The target was a helix-turn-helix domain-containing protein. Its site combined a helical surface, where aromatic and aliphatic side chains lay among charged ones, with a loop offering leucine side chains and backbone groups for hydrogen bonding.

Target sequence: MNAALFTHSELLACEGLGLAPILMRKDEIINLKTAVHVTGRSEKTIRNWCKEFGIGVQPCPGAPLEISAPALEMVRHGDVAALELLREGKRNHPRVRRVFEHLGLP

Starting design, a 71-residue minibinder: SDLQESQDQLEMLQALFAYFDRRAKELKNKDSPGNVKERARVKAVLKELRIRIPKTKVEIKRLEAEIAANQ

In silico complex, binder last:
């Protein structure tokens, strides 16, 4: 069964725009409360962004939502080029690096 | 506000559409297996955006009507 061959995060990406989930390093992960605080957006909006743009996942059912801080920043500023470069794993691209440097991430 | 948040989402969806529409044009006539796979992925995303964008516009209109009715 195809569902048994996919991670939970891959199944969530298939429900939205079909965008692959953003892969995250441990120091990039923020929780929903922090995401609401830094963006000033509602929990509903943050959850919708995670679903639509693949910037956050529940690692398993019932687990807290894990959100990519750099991807969240890119969505908040409408920087779709940076977001898609990050999704492709191009972390050294200058458009991606400037967001990481802004956030104090390596 | 709910209206501002929906407007922000619409702007993001429209930006994604422009990005992937340009990618589709860049991949036209490139028939290597990697390019064929990427073109199919891009086409699928555009198909979803053609659904999501009008739905978001309808929600914005609903929210605008609610605000007008409360004035």
């Amino acid at each position: 069964m195809n569902a048994a061959l996919f991670t939970h995060s891959e199944l969530l990406a298939c429900e939205g725009l079909g965008l692959a989930p953003i892969l995250m390093r441990k120091d990039e992960i923020i929780n929903l409360k922090t995401a609401v605080h830094v963006t000033g957006r509602s929990e509903k909006t943050i959850r919708n962004w995670c679903k639509e743009f693949g910037i956050g996942v529940q690692p398993c059912p019932g687990a807290p939502l894990e959100i990519s801080a750099p991807a969240l920043e890119m969505v908040r500023h409408g920087d779709v080029a940076a977001l898609e470069l990050l999704r492709e794993g191009k972390r050294n691209h200058p458009r991606v690096r400037r967001v990481f440097e802004h956030l104090g991430l390596p | 506000s709910d209206l501002q948040e929906s407007q922000d989402q619409l702007e993001m969806l429209q930006a994604l559409f422009a990005y992937f529409d340009r990618r589709a044009k860049e991949l036209k006539n490139k028939d290597s297996p990697g390019n064929v796979k990427e073109r199919a992925r891009v086409k699928a995303v555009l198909k979803e955006l053609r659904i999501r964008i009008p739905k978001t516009k309808v929600e914005i209109k609903r929210l605008e009507a609610e605000i007008a009715a409360n004035q």

All structures and outcomes described here were computed from a structural model, so they are plausible predictions that no measurement has verified.

In the starting design, the binder's first helix ran along the target's helical surface, with Met12 and Leu16 against target Phe53 and Val80. Its second helix brought Glu48, Leu49 and Arg52 to the loop around target Leu17. Each candidate was made from, and compared with, the best design so far, called the reference.

The first candidate, E48V/R52I, was predicted to weaken binding. Both original side chains had rested against target Leu17, and binder Arg52 had also formed hydrogen bonds to the backbone of target Glu15 and Gly16 and a salt bridge with target Glu52. Isoleucine cannot make those polar interactions, which may explain the loss, but the model could not place this candidate reliably.

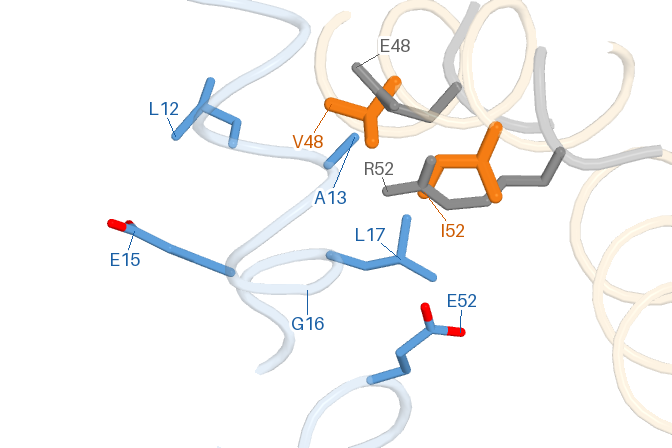
E48V/R52I beside target Glu15, Gly16, Leu17 and Glu52, with old side chains in gray, new ones in orange and target residues in blue. The close-ups each come from a single predicted structure, whose polar contacts are dashed; the text follows the consensus of the predictions, so the two can differ.

L49V/R52Q was computed to be strongly unfavorable. Binder Leu49 and Arg52 had both lain against target Leu17, and each was shortened, with glutamine also giving up the charge that paired with target Glu52. No dependable complex emerged to separate these effects, and the starting design remained the reference.

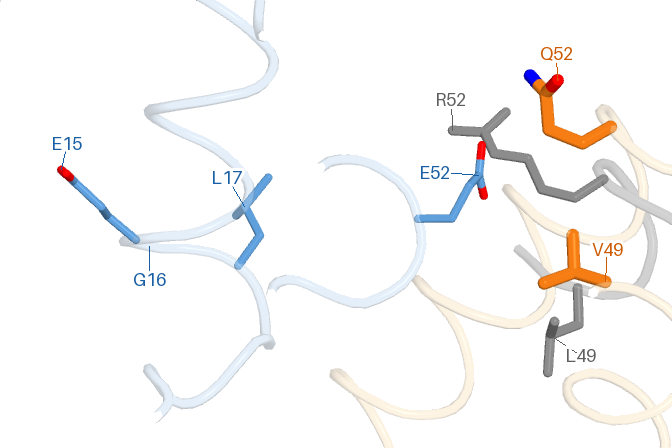
L49V/R52Q near target Glu15, Gly16, Leu17 and Glu52.

On the first helix, E5H/L13R was predicted to strengthen binding greatly. Binder Glu5 had touched target Arg41 and hydrogen-bonded to Thr45. His5 kept a bond to Thr45, added one to target Asn48, and lay against both residues and Lys44. Binder Arg13 exchanged leucine's contact with target Phe53 for a salt bridge to target Glu52. Elsewhere, binder Tyr19 gained contact with target Ala81, while binder Ala15 and Val45 drew away from target Val80 and Leu19, respectively. Better polar pairing probably contributed, though neither mutation could be credited alone. Both were carried forward.

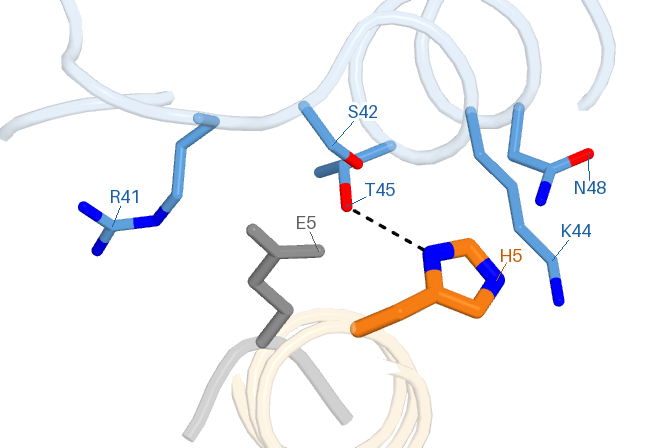
E5H among target Arg41, Lys44, Thr45 and Asn48.

Y19L/R52Q was far inferior to this new reference by the score. Binder Tyr19 had spread its ring across target Val80, Ala81 and Glu84, a surface that leucine would probably cover less well. Because the salt bridge of binder Arg52 was removed too, and the binding geometry was uncertain, the cost of losing the ring remained unknown.

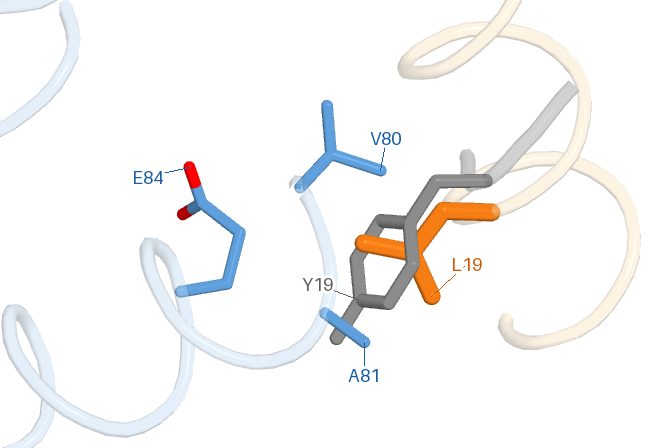
Y19L facing target Val80, Ala81 and Glu84.

The single mutation D8Y was predicted to impair binding severely. Binder Asp8 had sat against target Arg41 and formed a salt bridge with it. Tyrosine removed the charge and added a bulky ring that may not have fitted there, although the model offered no trustworthy arrangement to confirm this.

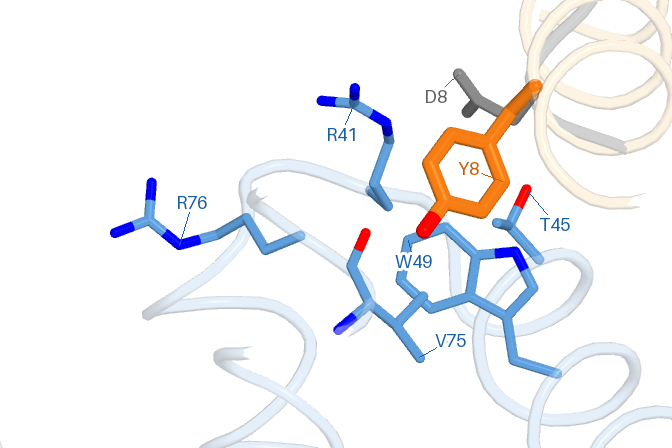
D8Y laid onto the reference's pose, near target Arg41, Thr45, Trp49 and Val75.

R13L/R52A was predicted to diminish binding sharply. The restored binder Leu13 contacted target Leu17, while Ala52 scarcely reached that residue and lost the hydrogen bonds to the loop backbone. Target Glu52 was left without either arginine partner, a likely part of the penalty. Binder His5 and Asp8 also lost their close packing with target Lys44 and Arg41, respectively.

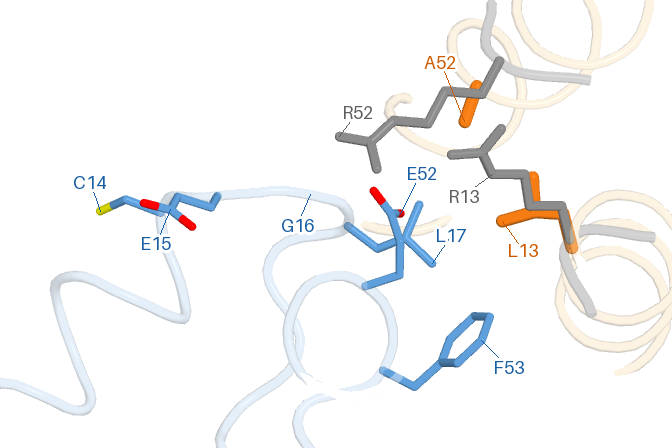
R13L/R52A with target Glu15, Gly16, Leu17, Glu52 and Phe53.

The pair D8E/R52Q was computed to be highly unfavorable. Glutamate preserved the charge facing target Arg41 but lengthened the side chain, and glutamine again replaced the arginine linking the target's loop to its Glu52. The complex could not be modelled with confidence. The result resembled those of earlier R52Q candidates, though none had isolated that mutation.

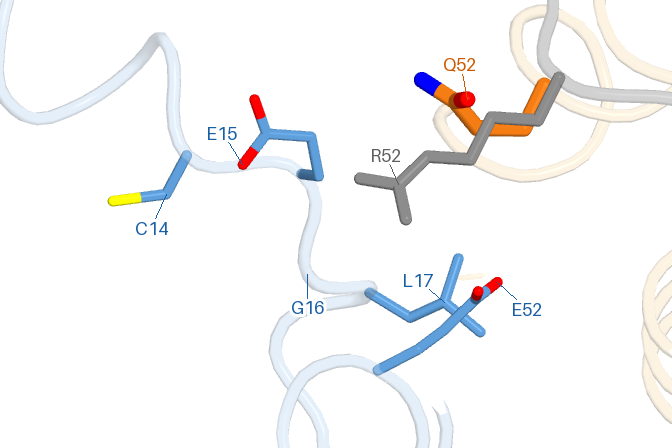
R52Q beside target Glu15, Gly16, Leu17 and Glu52.

R52N alone was predicted to weaken binding greatly. Asparagine can donate hydrogen bonds, but it is neutral and probably too short to span the target's loop backbone and Glu52 as arginine had. Although its contacts were unresolved, this candidate showed that changing binder Arg52 was enough for a large predicted loss.

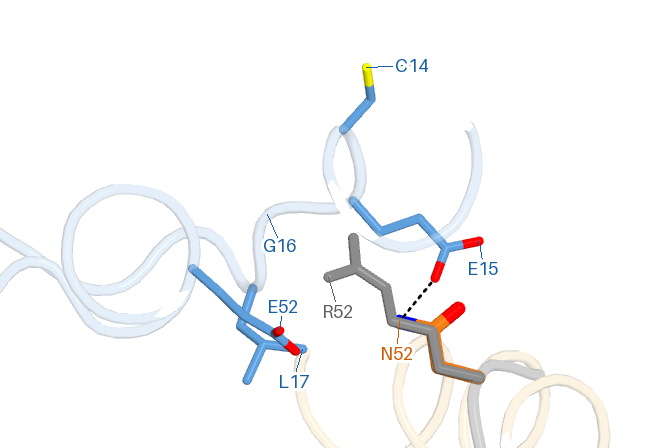
R52N beside target Glu15, Gly16, Leu17 and Glu52.

By the score, Y19R/R52K was far inferior. Lysine retained a positive charge near target Glu52, and arginine at binder position 19 could in principle have paired with target Glu84. No reliable placement supported either pairing, suggesting that suitable charges did not make up for the shapes of the original side chains.

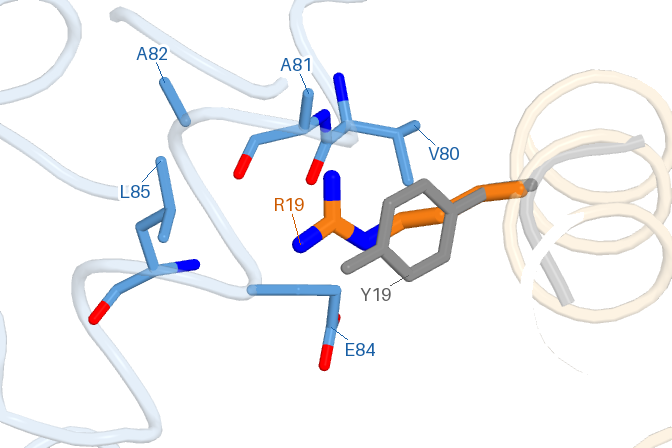
Y19R laid onto the reference's pose, near target Val80, Ala81 and Glu84.

Y19W/V45S was predicted to impair binding substantially. Tryptophan kept binder position 19 aromatic but enlarged the ring facing target Val80, Ala81 and Glu84. Serine put a polar group where binder Val45 had only grazed target Leu17 and Leu19. Either crowding or reduced hydrophobic cover could have mattered, and the model found no convincing complex to distinguish them.

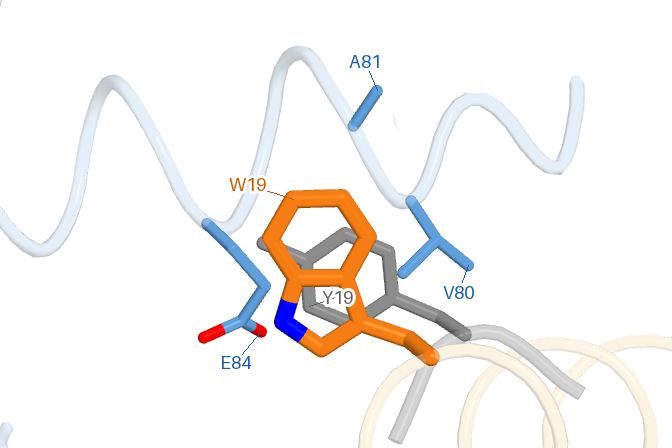
Y19W facing target Val80, Ala81 and Glu84.

On its own, R52K was computed to be unfavorable. Lysine still lay against target Leu17 and hydrogen-bonded to the Glu15 backbone, but it lost the bond to target Gly16 and the salt bridge to target Glu52. Binder Glu48 also slipped off Leu17. Arginine's broad guanidinium group apparently engaged several partners at once in a way that lysine's amine could not.

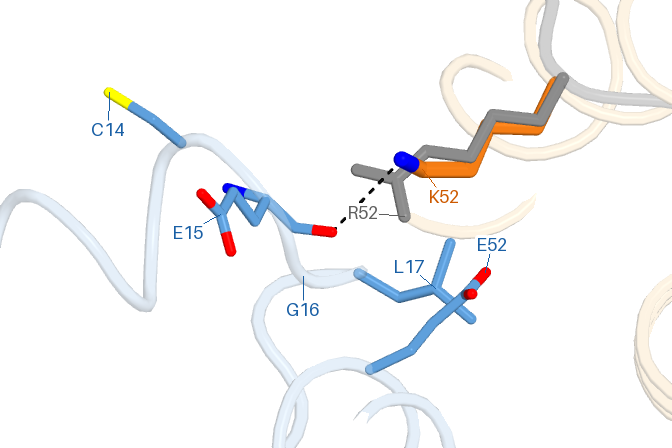
R52K beside target Glu15, Gly16, Leu17 and Glu52.

D8A/M12L was predicted to diminish binding greatly. Binder Ala8 lost the salt bridge to target Arg41 and only brushed that residue. Binder Met12 had reached across target Phe53, Val75 and Val80, whereas leucine settled against Trp49 and Phe53, away from the valines. A branched side chain may have fitted this hydrophobic patch less well than flexible methionine, but its effect was not isolated.

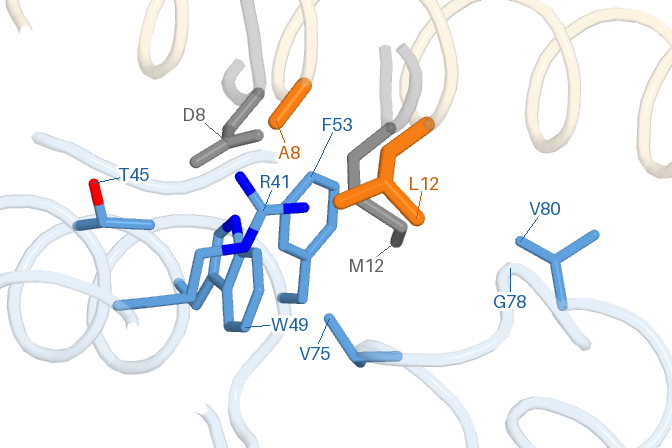
D8A/M12L with target Arg41, Trp49, Phe53, Val75 and Val80.

D8A/R13K was also far inferior by the score. Binder Ala8 made only glancing contact with target Arg41, Thr45 and Trp49. Binder Lys13 kept the salt bridge to target Glu52 but lacked arginine's close packing against it. These changes did not clearly explain so large a drop, and the reference still carried only E5H/L13R.

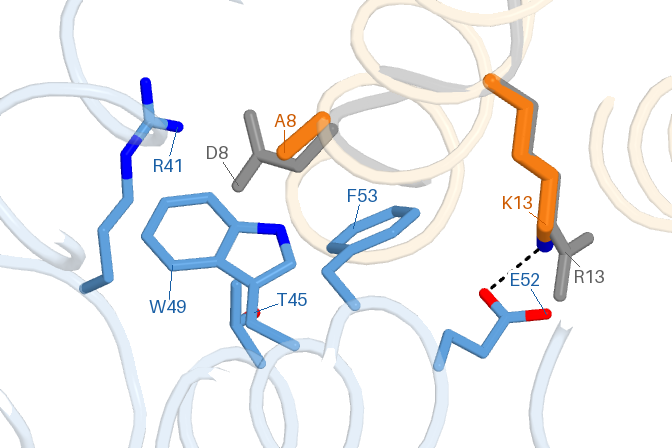
D8A/R13K with target Arg41, Thr45, Trp49 and Glu52.

Q9M/E48K was predicted to boost binding. Binder Gln9 had only skimmed target Asn48 and Glu52 in the reference, while methionine nestled against both and against target Trp49 and Phe53. Binder Lys48 kept the contact with target Leu17 and donated a hydrogen bond to the Gly16 backbone, which a carboxylate cannot do. Either the added hydrophobic contact or the new bond could have helped, and both mutations entered the reference.

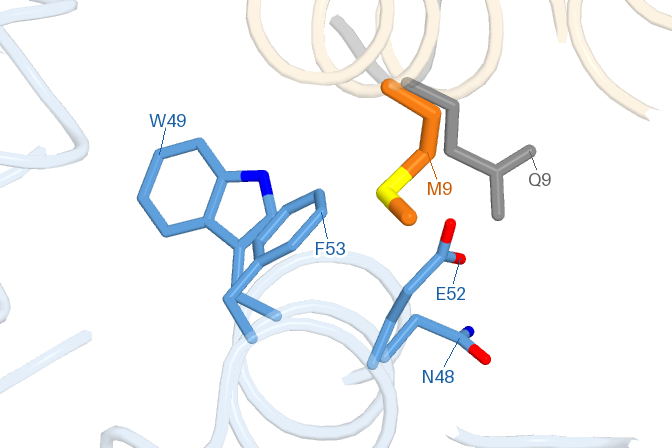
Q9M among target Asn48, Trp49, Glu52 and Phe53.

The candidate D8F/A15Y was computed to be strongly unfavorable. It put aromatic rings in place of binder Asp8, beside target Arg41 and Thr45, and binder Ala15, at the edge of target Val80. Its bound arrangement was uncertain. Crowding at position 8 would agree with the D8Y result, although Tyr15 may have contributed as well.

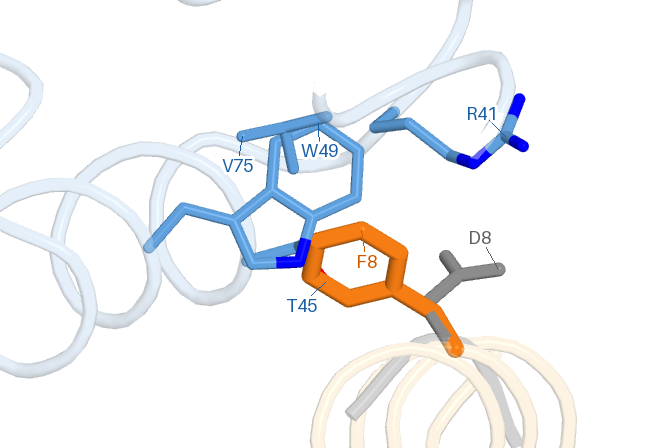
D8F laid onto the reference's pose, near target Arg41, Thr45, Trp49 and Val75.

L16A was superior to the reference by the score. Binder Leu16 had pressed against target Phe53 and Val80, which alanine hardly reached. Binder Met9 also lost contact with target Glu52 and Phe53, as did binder Phe20 with target Leu19. In return, binder His5 gained a hydrogen bond to the backbone of target Thr45, and the binder's own Arg41 formed a salt bridge with target Glu84, though it also approached the like-charged target Arg87. The smaller side chain may have let the helices settle differently, but the contacts alone did not establish why that helped. L16A was carried forward.

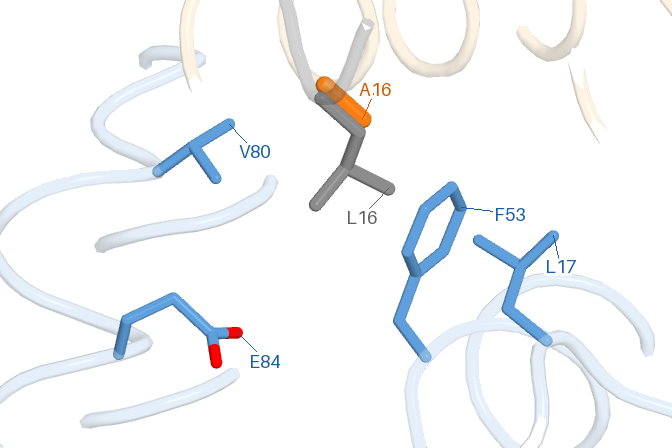
L16A with target Leu17, Phe53, Val80 and Glu84.

A15L/K48G left predicted binding essentially unchanged. Binder Leu15 touched target Gly78 as alanine had, and binder Ala16 gained contact with target Phe53. Binder Gly48 lost the hydrogen bond to target Gly16 and most of the contact with Leu17. Either the lysine's interactions mattered little or the changes offset each other, and neither mutation was kept.

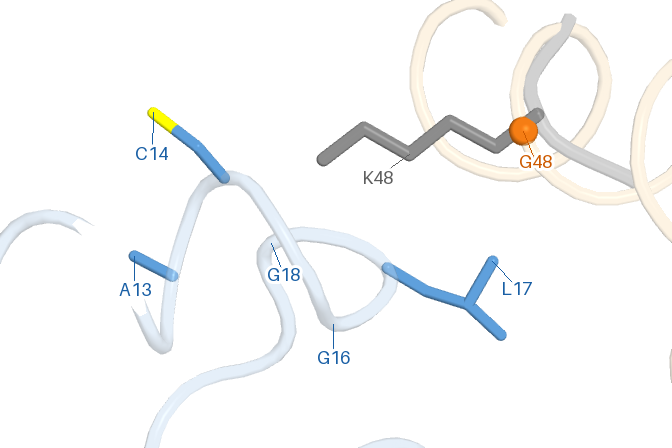
K48G beside the target loop at Gly16, Leu17 and Gly18.

M12R was predicted to weaken binding severely. Binder Met12 had occupied the nonpolar patch formed by target Phe53, Val75 and Val80. Burying a charged group there would probably be costly, although the model could not settle on a position for this candidate.

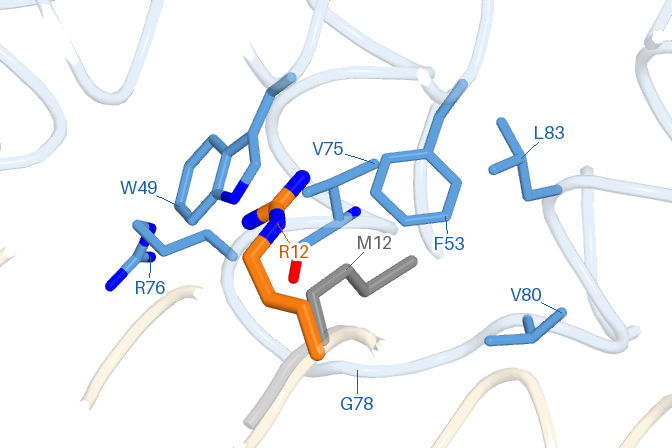
M12R laid onto the reference's pose, near target Trp49, Phe53, Val75 and Val80.

D8A by itself was computed to be roughly neutral. Alanine stayed against target Arg41 without the salt bridge, and binder His5 lost its bond to the backbone of target Thr45, while binder Arg41 moved away from target Arg87. The charge at position 8 therefore seemed dispensable in this reference. That pointed toward M12L and R13K as causes of the earlier losses with D8A, though those candidates had a different background. Asp8 was retained.

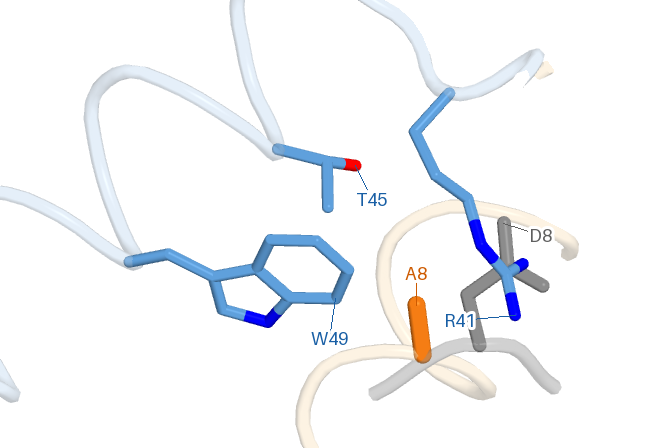
D8A near target Arg41, Thr45 and Trp49.

The best design overall carried E5H/Q9M/L13R/L16A/E48K. It was predicted to bind far more strongly than the starting design, and its interface was modelled with confidence.

Final sequence: SDLQHSQDMLEMRQAAFAYFDRRAKELKNKDSPGNVKERARVKAVLKKLRIRIPKTKVEIKRLEAEIAANQ

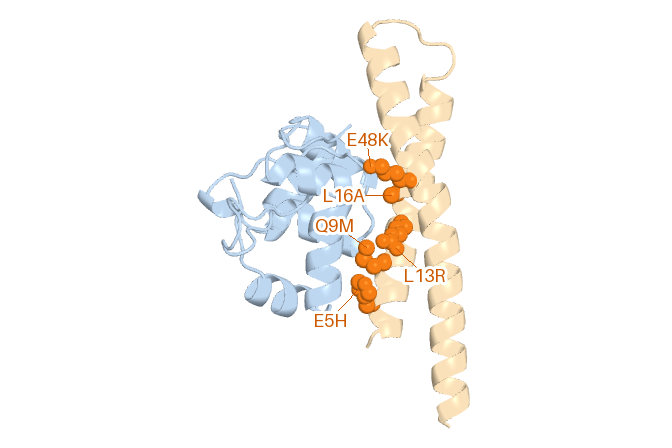
The whole final complex, with the target in pale blue, the binder in pale orange and the side chains that differ from the start as orange spheres.

The predictions favored a binder with a hydrophobic center and well-matched polar contacts around it. The clearest preference was for arginine at binder position 52, joining the backbone of target Glu15 and Gly16 to target Glu52 while covering Leu17. Even lysine fell short there. At the center, they favored methionine at binder position 12 against target Phe53, Val75 and Val80, and alanine over leucine at position 16. Binder His5, by target Thr45 and Asn48, and binder Arg13, by target Glu52, were favored as a pair. So were binder Met9, by target Trp49, and Lys48 at the loop, although the case for the lysine was weaker.

Tyrosine at binder position 19 and leucine at 49 appeared worth keeping, with the caution that they were only ever replaced alongside other mutations. Binder position 8 accepted a small side chain, either aspartate or, in the final background, alanine. The predictions argued against an aromatic ring at position 8, a positive charge at position 12, and any shortening or neutralizing of binder Arg52.